Student: What surface does this minibinder cover? The target is a protein of the polyketide cyclase / dehydrase and lipid transport family, from the Bacteroidota/Chlorobiota group.

Target sequence: MKKIETQVVIESDISTVWNLLTDFEKHPDWNPFITSIQGEKAAGKFLSVSIKPPEGKGMTFKPVVLKFEPNKEFRWKGKLGIQGIFDGEHYFILEEVDNNQTKFIHGEKFSGILVYLMGNVLEKTKIGFELMNEALKKQSESLKTASVT

Starting binder: MSLRELAKEAARLAIEVTDDVKGTVEEIAQSILNTFYELVPGPSEEAEEYEVRKLLERLIERLERKRAQ

Co-folded model of the target and the binder:
């Protein structure tokens, strides 16, 4: 198993970050990594997700939602081939740092035998996560208005 | 070796190094091939076959190293 985990602190409240993250129709407008995402926002439902990593080919997946917990966690699992060939469990976790700061954790667990071929693909994927994290941060912070502190 | 024979070798090695795969050698081999063809861009069947062969040979090498650990 291989794992990528990134994080960023966003100077915005947790509900603003969550609402942007989960407004699927707007993802193509701001997200340099997830170019399309569609489907029902509930555990057990399937999504259609398109990604484009830096300098890579785009891919489309049909993962199943594992968790959709407002202001807390959005998680899905996708696979290629039969069980054990290649699986990815993608997650977003929000943690309140204070009333105007949110920690955004963005990661994925990779498993299956094709993981043994993932050399520079892991690094390019991590860069794609970091680009998304910064874009979400900028978009969220541009929407914050009067902070009452 | 043919691509089918390479994929069967990769499947046998995979069964030895992990419990995560389920299926016969033939089923696992076919799934590896199908997955590689989905991942490989190619303008022709010959170009795709070349890239899939390279991936299979590399997978076998990595699985052999894992088994030796």
């Amino acid at each position: 198993m291989k794992k990528i985990e990134t994080q960023v602190v966003i100077e915005s409240d947790i509900s603003t970050v969550w609402n942007l993250l989960t407004d699927f129709e707007k993802h193509p407008d701001w997200n340099p990594f997830i170019t399309s995402i569609q489907g029902e926002k509930a555990a057990g439902k399937f999504l259609s997700v398109s990604i484009k990593p830096p300098e890579g080919k785009g891919m489309t997946f049909k993962p199943v939602v594992l968790k959709f917990e407002p202001n807390k966690e959005f998680r899905w699992k996708g696979k290629l081939g039969i069980q054990g060939i290649f699986d990815g469990e993608h997650y977003f976790i929000l943690e309140e740092v204070d009333n105007n700061q949110t920690k955004f954790i963005h990661g994925e667990k990779f498993s299956g035998i094709l993981v043994y071929l993932m050399g520079n693909v892991l690094e390019k994927t991590k860069i794609g996560f970091e680009l998304m994290n910064e874009a979400l941060k900028k978009q969220s912070e541009s929407l914050k208005t009067a902070s009452v502190t | 070796m043919s691509l089918r024979e390479l994929a069967k070798e990769a499947a046998r090695l995979a069964i030895e190094v992990t419990d995560d795969v389920k299926g016969t050698v033939e089923e696992i081999a076919q799934s590896i091939l199908n997955t590689f063809y989905e991942l490989v861009p190619g303008p022709s069947e010959e170009a795709e076959e070349y890239e899939v062969r390279k991936l299979l040979e590399r997978l076998i090498e990595r699985l052999e190293r894992k088994r030796a650990q």

Tutor: A largely hydrophobic patch, formed by target loop residues L80, I82, I85, I113 and L114, with helical Y116 and L117 alongside. Every structure and outcome here is computed rather than measured. Each variant makes one replacement in the parent, the best design so far.

Student: What is your verdict on R58->Y in the binder's third helix: help, hindrance or neither?

Tutor: A predicted hindrance. Both side chains lie against target L117, so the ring finds no new partner, while binder T35 loses target I85.

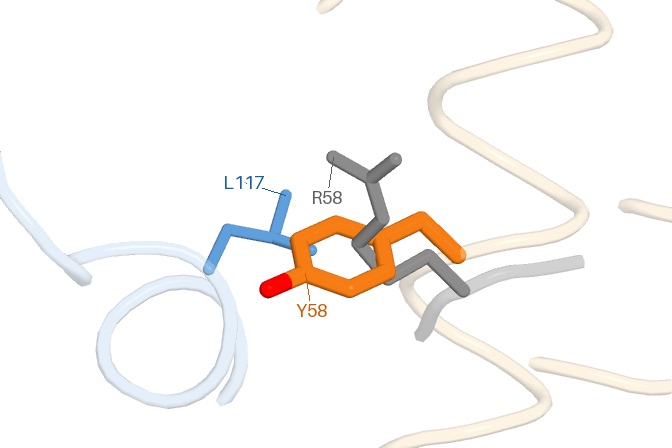
R58->Y beside target L117, with the old side chain gray, the new one orange and target residues blue. Each close-up shows one of several predicted models, with close polar atoms joined by dashes; the discussion ignores those that don't recur across predictions.

Student: Is A14->M, in the first helix, an upgrade?

Tutor: No, a large predicted downgrade. Methionine keeps alanine's contact with target I113 and adds I85, but binder S31 loses target I85 and binder I32 loses target I113. Despite gains elsewhere, the extra bulk seems to unsettle the fit.

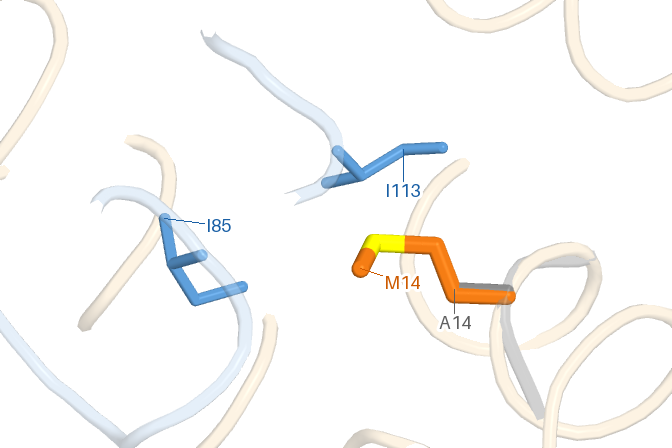
A14->M with target I85 and I113, the old binder overlaid on the new pose.

Student: Choose a label for F36->L in the second helix: beneficial, detrimental or neutral.

Tutor: Beneficial in the prediction, so this becomes the parent. Leucine keeps target L114 and gives up L117. Binder L39 now meets target L80 and F86, and the backbone of binder Y37 hydrogen-bonds to target K57. Some contacts go, including binder R62's hydrogen bond to target Y116, but removing the ring may let this helix settle better.

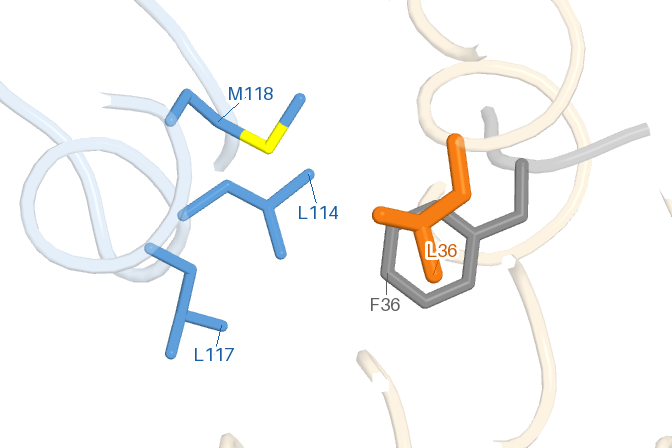
F36->L with target L114, L117 and M118.

Student: Then L36->I: good idea or bad?

Tutor: Neither, really; predicted binding holds steady. Both isomers touch target L114, so branching seems to matter little here. Leucine stays.

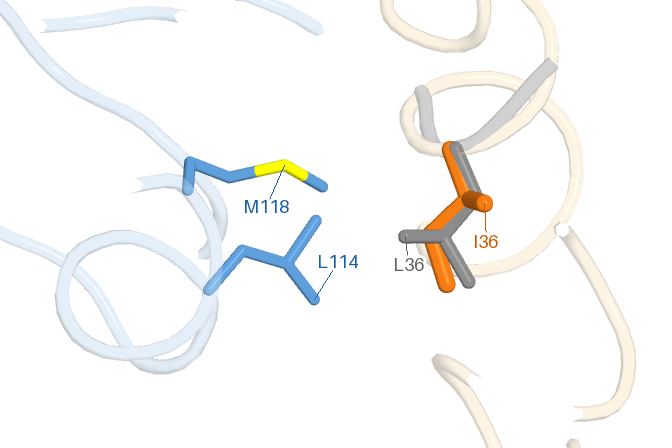
L36->I with target L114 and M118.

Student: What do you expect from L59->F in the third helix?

Tutor: Likely impaired binding. Phenylalanine meets the same target residues as leucine, I113, L114 and L117, and binder V21 gains target I113. A flat ring may suit this aliphatic cluster less well.

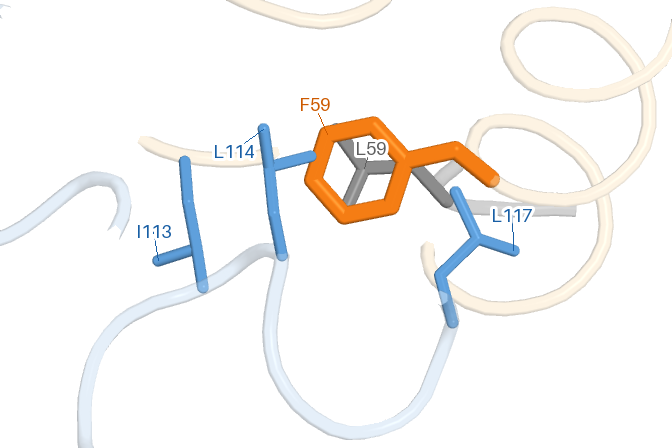
L59->F with target I113, L114 and L117.

Student: Does K22->W, in the loop after the first helix, raise binding?

Tutor: It doesn't; predicted binding falls sharply. Lysine only grazes target I82, and with tryptophan the binder has no reliable placement, so there are no contacts to explain the loss.

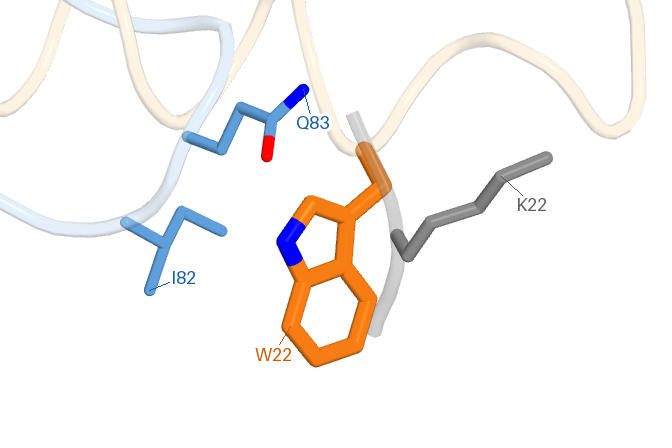
K22->W with target I82 and Q83, the variant overlaid on the parent's pose.

Student: Does I32->A, in the second helix, help or hinder?

Tutor: It is predicted to hinder. Isoleucine rests on target I113, whereas alanine merely brushes target I85, and binder L59 loses target L114. New contacts from binder V21 and S31 apparently cannot replace that hydrophobic bulk.

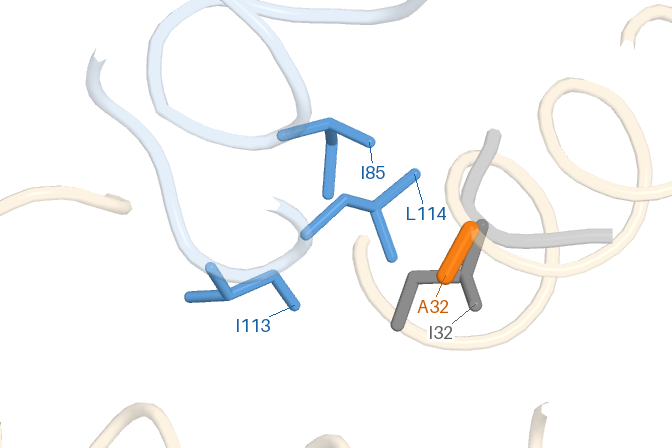
I32->A with target I85, I113 and L114.

Student: Would L39->I, late in the second helix, be an upgrade?

Tutor: No, a steep downgrade in the model. Leucine nestles among target L80, F86, M118 and V121, while isoleucine only skims target M59 and L80. Branching nearer the backbone probably costs it the reach this pocket needs.

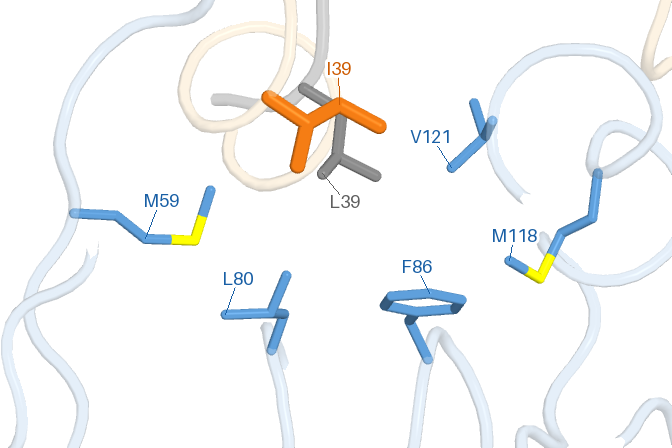
L39->I with target M59, L80, F86, M118 and V121.

Student: How would you label T35->I, one helical turn earlier?

Tutor: Strongly detrimental, as predicted. Both residues contact target L80, I85 and L114, but binder L39 loses target L80 and F86, and binder L59 loses target I113. The larger side chain may prop its neighbors away from the surface.

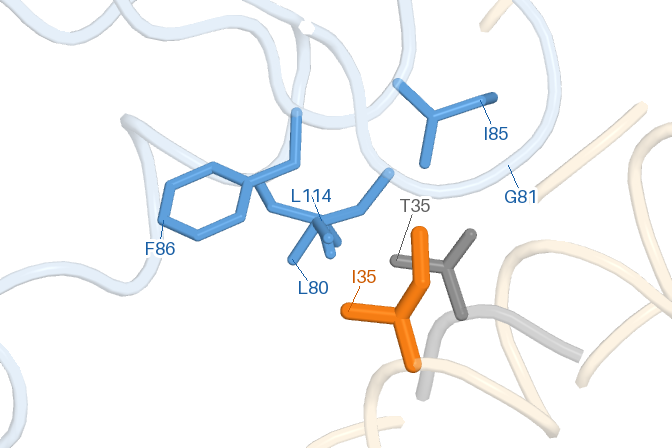
T35->I with target L80, G81, I85, F86 and L114.

Student: Is Y50->E, in the third helix, a good idea?

Tutor: Neither good nor bad; expected binding is about the same. Neither residue makes lasting contact with the target, which probably explains the tolerance. The parent stands.

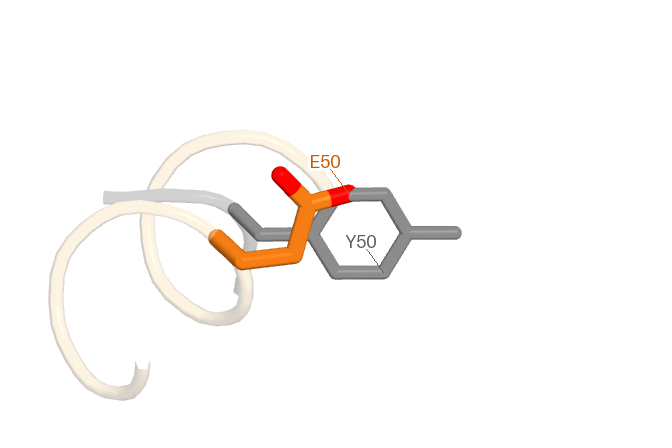
Y50->E, with no target residue close enough to draw.

Student: What is the outlook for L55->E in that same helix?

Tutor: Likely weaker than the parent. Glutamate still touches target M118, as leucine does, but a charged group is presumably a poorer partner for nonpolar methionine.

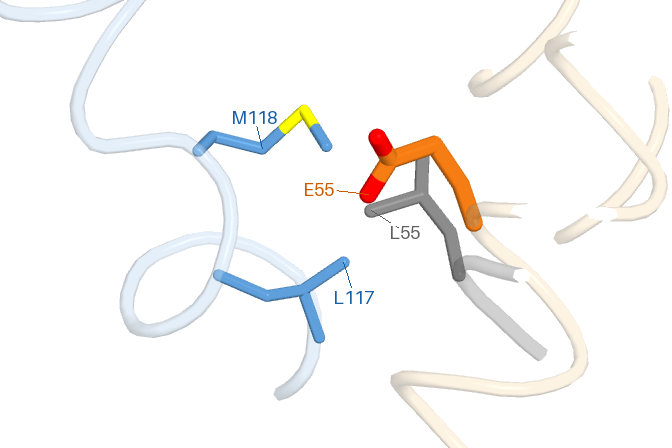
L55->E with target L117 and M118.

Student: Say whether L39->Y raises binding.

Tutor: It doesn't; it lowers predicted binding. Tyrosine retains target L80, M118 and V121 but trades F86 for M59. It has the reach, though perhaps not the shape, for this pocket.

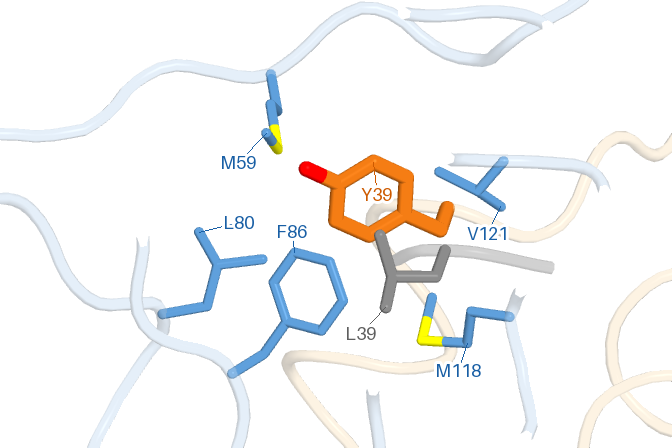
L39->Y with target M59, L80, F86, M118 and V121.

Student: Your verdict on L59->M?

Tutor: A hindrance, by the prediction. Target I113, L114 and L117 remain its partners, so contacts don't explain it. With phenylalanine also worse, leucine's compact, branched shape may be what matters.

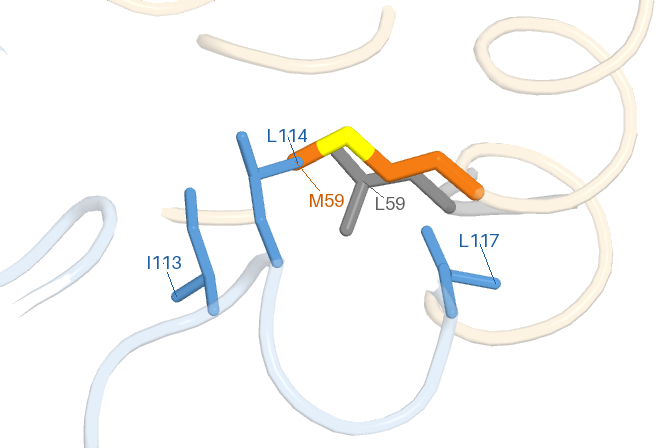
L59->M with target I113, L114 and L117.

Student: Is T35->L an upgrade?

Tutor: No, a major computed downgrade. It keeps target L80, I85 and L114, yet binder L39 and L59 suffer the same losses as with isoleucine. That suggests size, or the missing hydroxyl, matters more than branching.

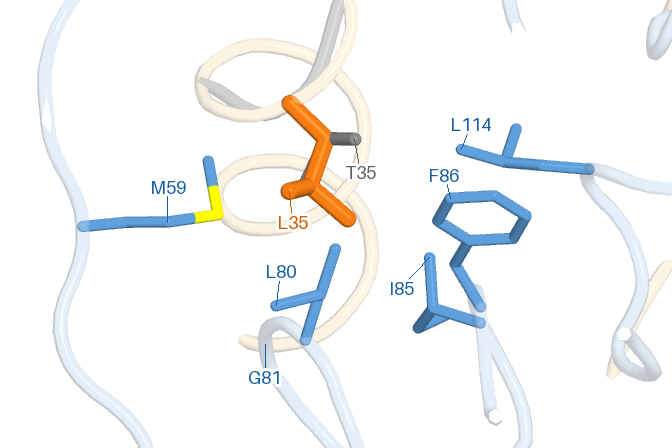
T35->L with target M59, L80, G81, I85, F86 and L114, the old binder overlaid on the new pose.

Student: Which label fits L39->W?

Tutor: Detrimental, with a large predicted loss. Tryptophan keeps target F86 but leaves L80, M118 and V121 for L114 and L117. It looks too big for leucine's place, and binder T35 and L59 also lose contacts.

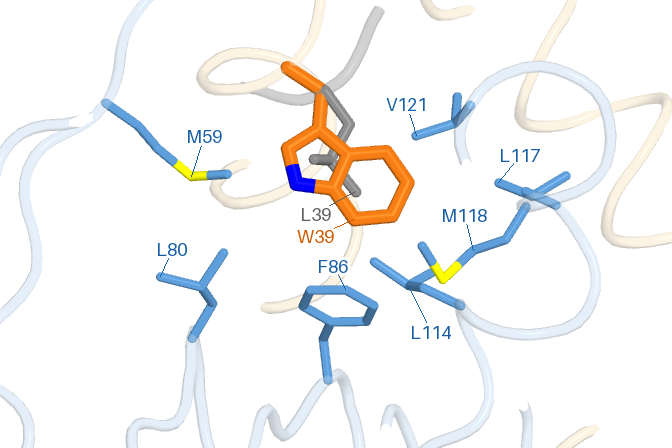
L39->W with target M59, L80, F86, L114, L117, M118 and V121.

Student: E38->P, in the second helix: good idea or bad?

Tutor: Bad; modelled binding drops steeply. Glutamate lightly touches target K57, M59 and L80, while proline holds no contact. Binder Y37 loses its hydrogen bond to target K57, and binder L39 loses target L80 and F86. Proline lacks a backbone amide hydrogen and probably distorts the helix.

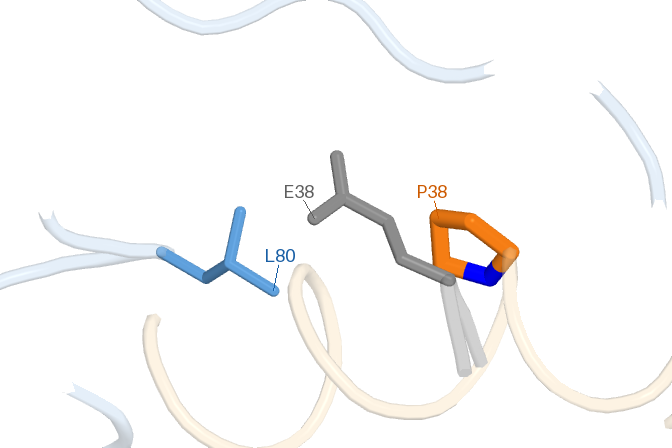
E38->P with target L80.

Student: What outcome do you expect for K22->H?

Tutor: Likely improved binding, making this the new parent. Histidine, like lysine, only grazes target I82, so the contacts offer no explanation.

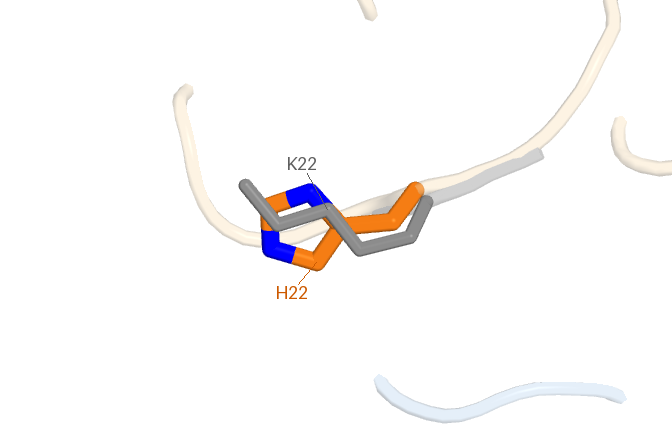
K22->H, with no target residue close enough to draw.

Student: Does P41->R, in the loop after the second helix, raise binding?

Tutor: It doesn't; predicted binding is flat, so proline stays. Proline just brushes target E55 and K57. Arginine lies against target E55 and G56 and hydrogen-bonds to their backbone, but it also approaches positively charged target K52, which may cancel the gain.

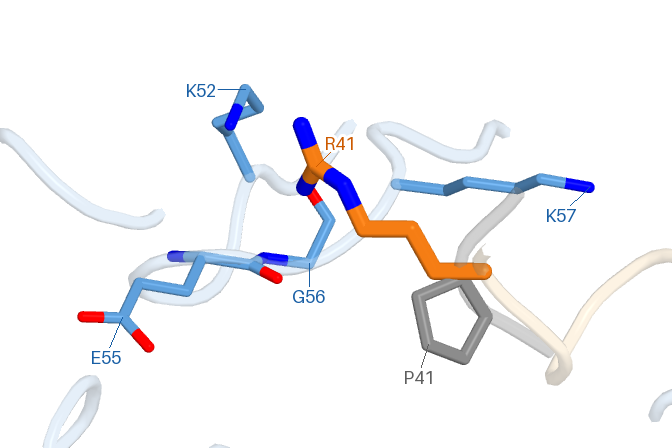
P41->R with target K52, E55, G56 and K57.

Student: And S31->W, in the second helix: help or hindrance?

Tutor: A severe predicted hindrance. Serine touches target I82 and hydrogen-bonds to its backbone. Tryptophan spreads over target G81, I82 and I85 but forfeits that bond, while binder I28 loses target I82 and binder L39 loses target F86 and M118. Both the lost bond and the bulk may contribute.

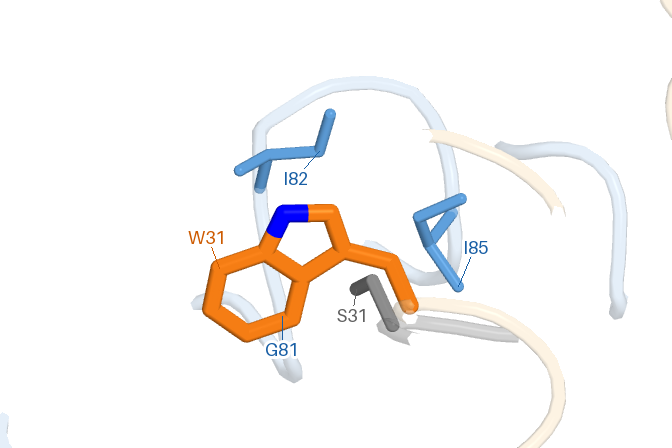
S31->W with target G81, I82 and I85.

Student: Which design is best overall?

Tutor: The one carrying F36->L and K22->H. It is predicted to bind far better than the start, with a confidently modelled interface.

Final binder: MSLRELAKEAARLAIEVTDDVHGTVEEIAQSILNTLYELVPGPSEEAEEYEVRKLLERLIERLERKRAQ

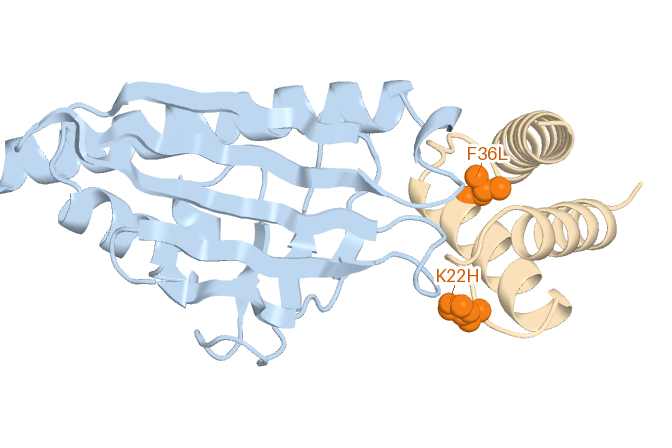
The final complex, with the target pale blue, the binder pale orange and side chains that differ from the start as orange spheres.

Student: So what does this target want from a binder?

Tutor: The predictions favor closely fitted aliphatic side chains on the second and third helices. That means binder L39 among target L80, F86, M118 and V121, binder L59 against target I113, L114 and L117, binder I32 on target I113, and binder L55 on target M118. At binder position 36, leucine or isoleucine suits target L114.

They also favor small polar residues at binder S31, which bonds to the backbone of target I82, and at binder T35. Histidine is preferred at binder position 22, for unclear reasons. Target K57 adds hydrogen bonds to the backbone of binder Y37 and V40 and a salt bridge to binder E48, though no variant isolates their value.

On the binder, the predictions argue against extra bulk at 14, 31 and 35, the aromatics tried at 36, 39, 58 and 59, tryptophan at 22, alanine at 32, proline at 38 and glutamate at 55. Even similar residues, isoleucine at 39 and methionine at 59, fall short of leucine.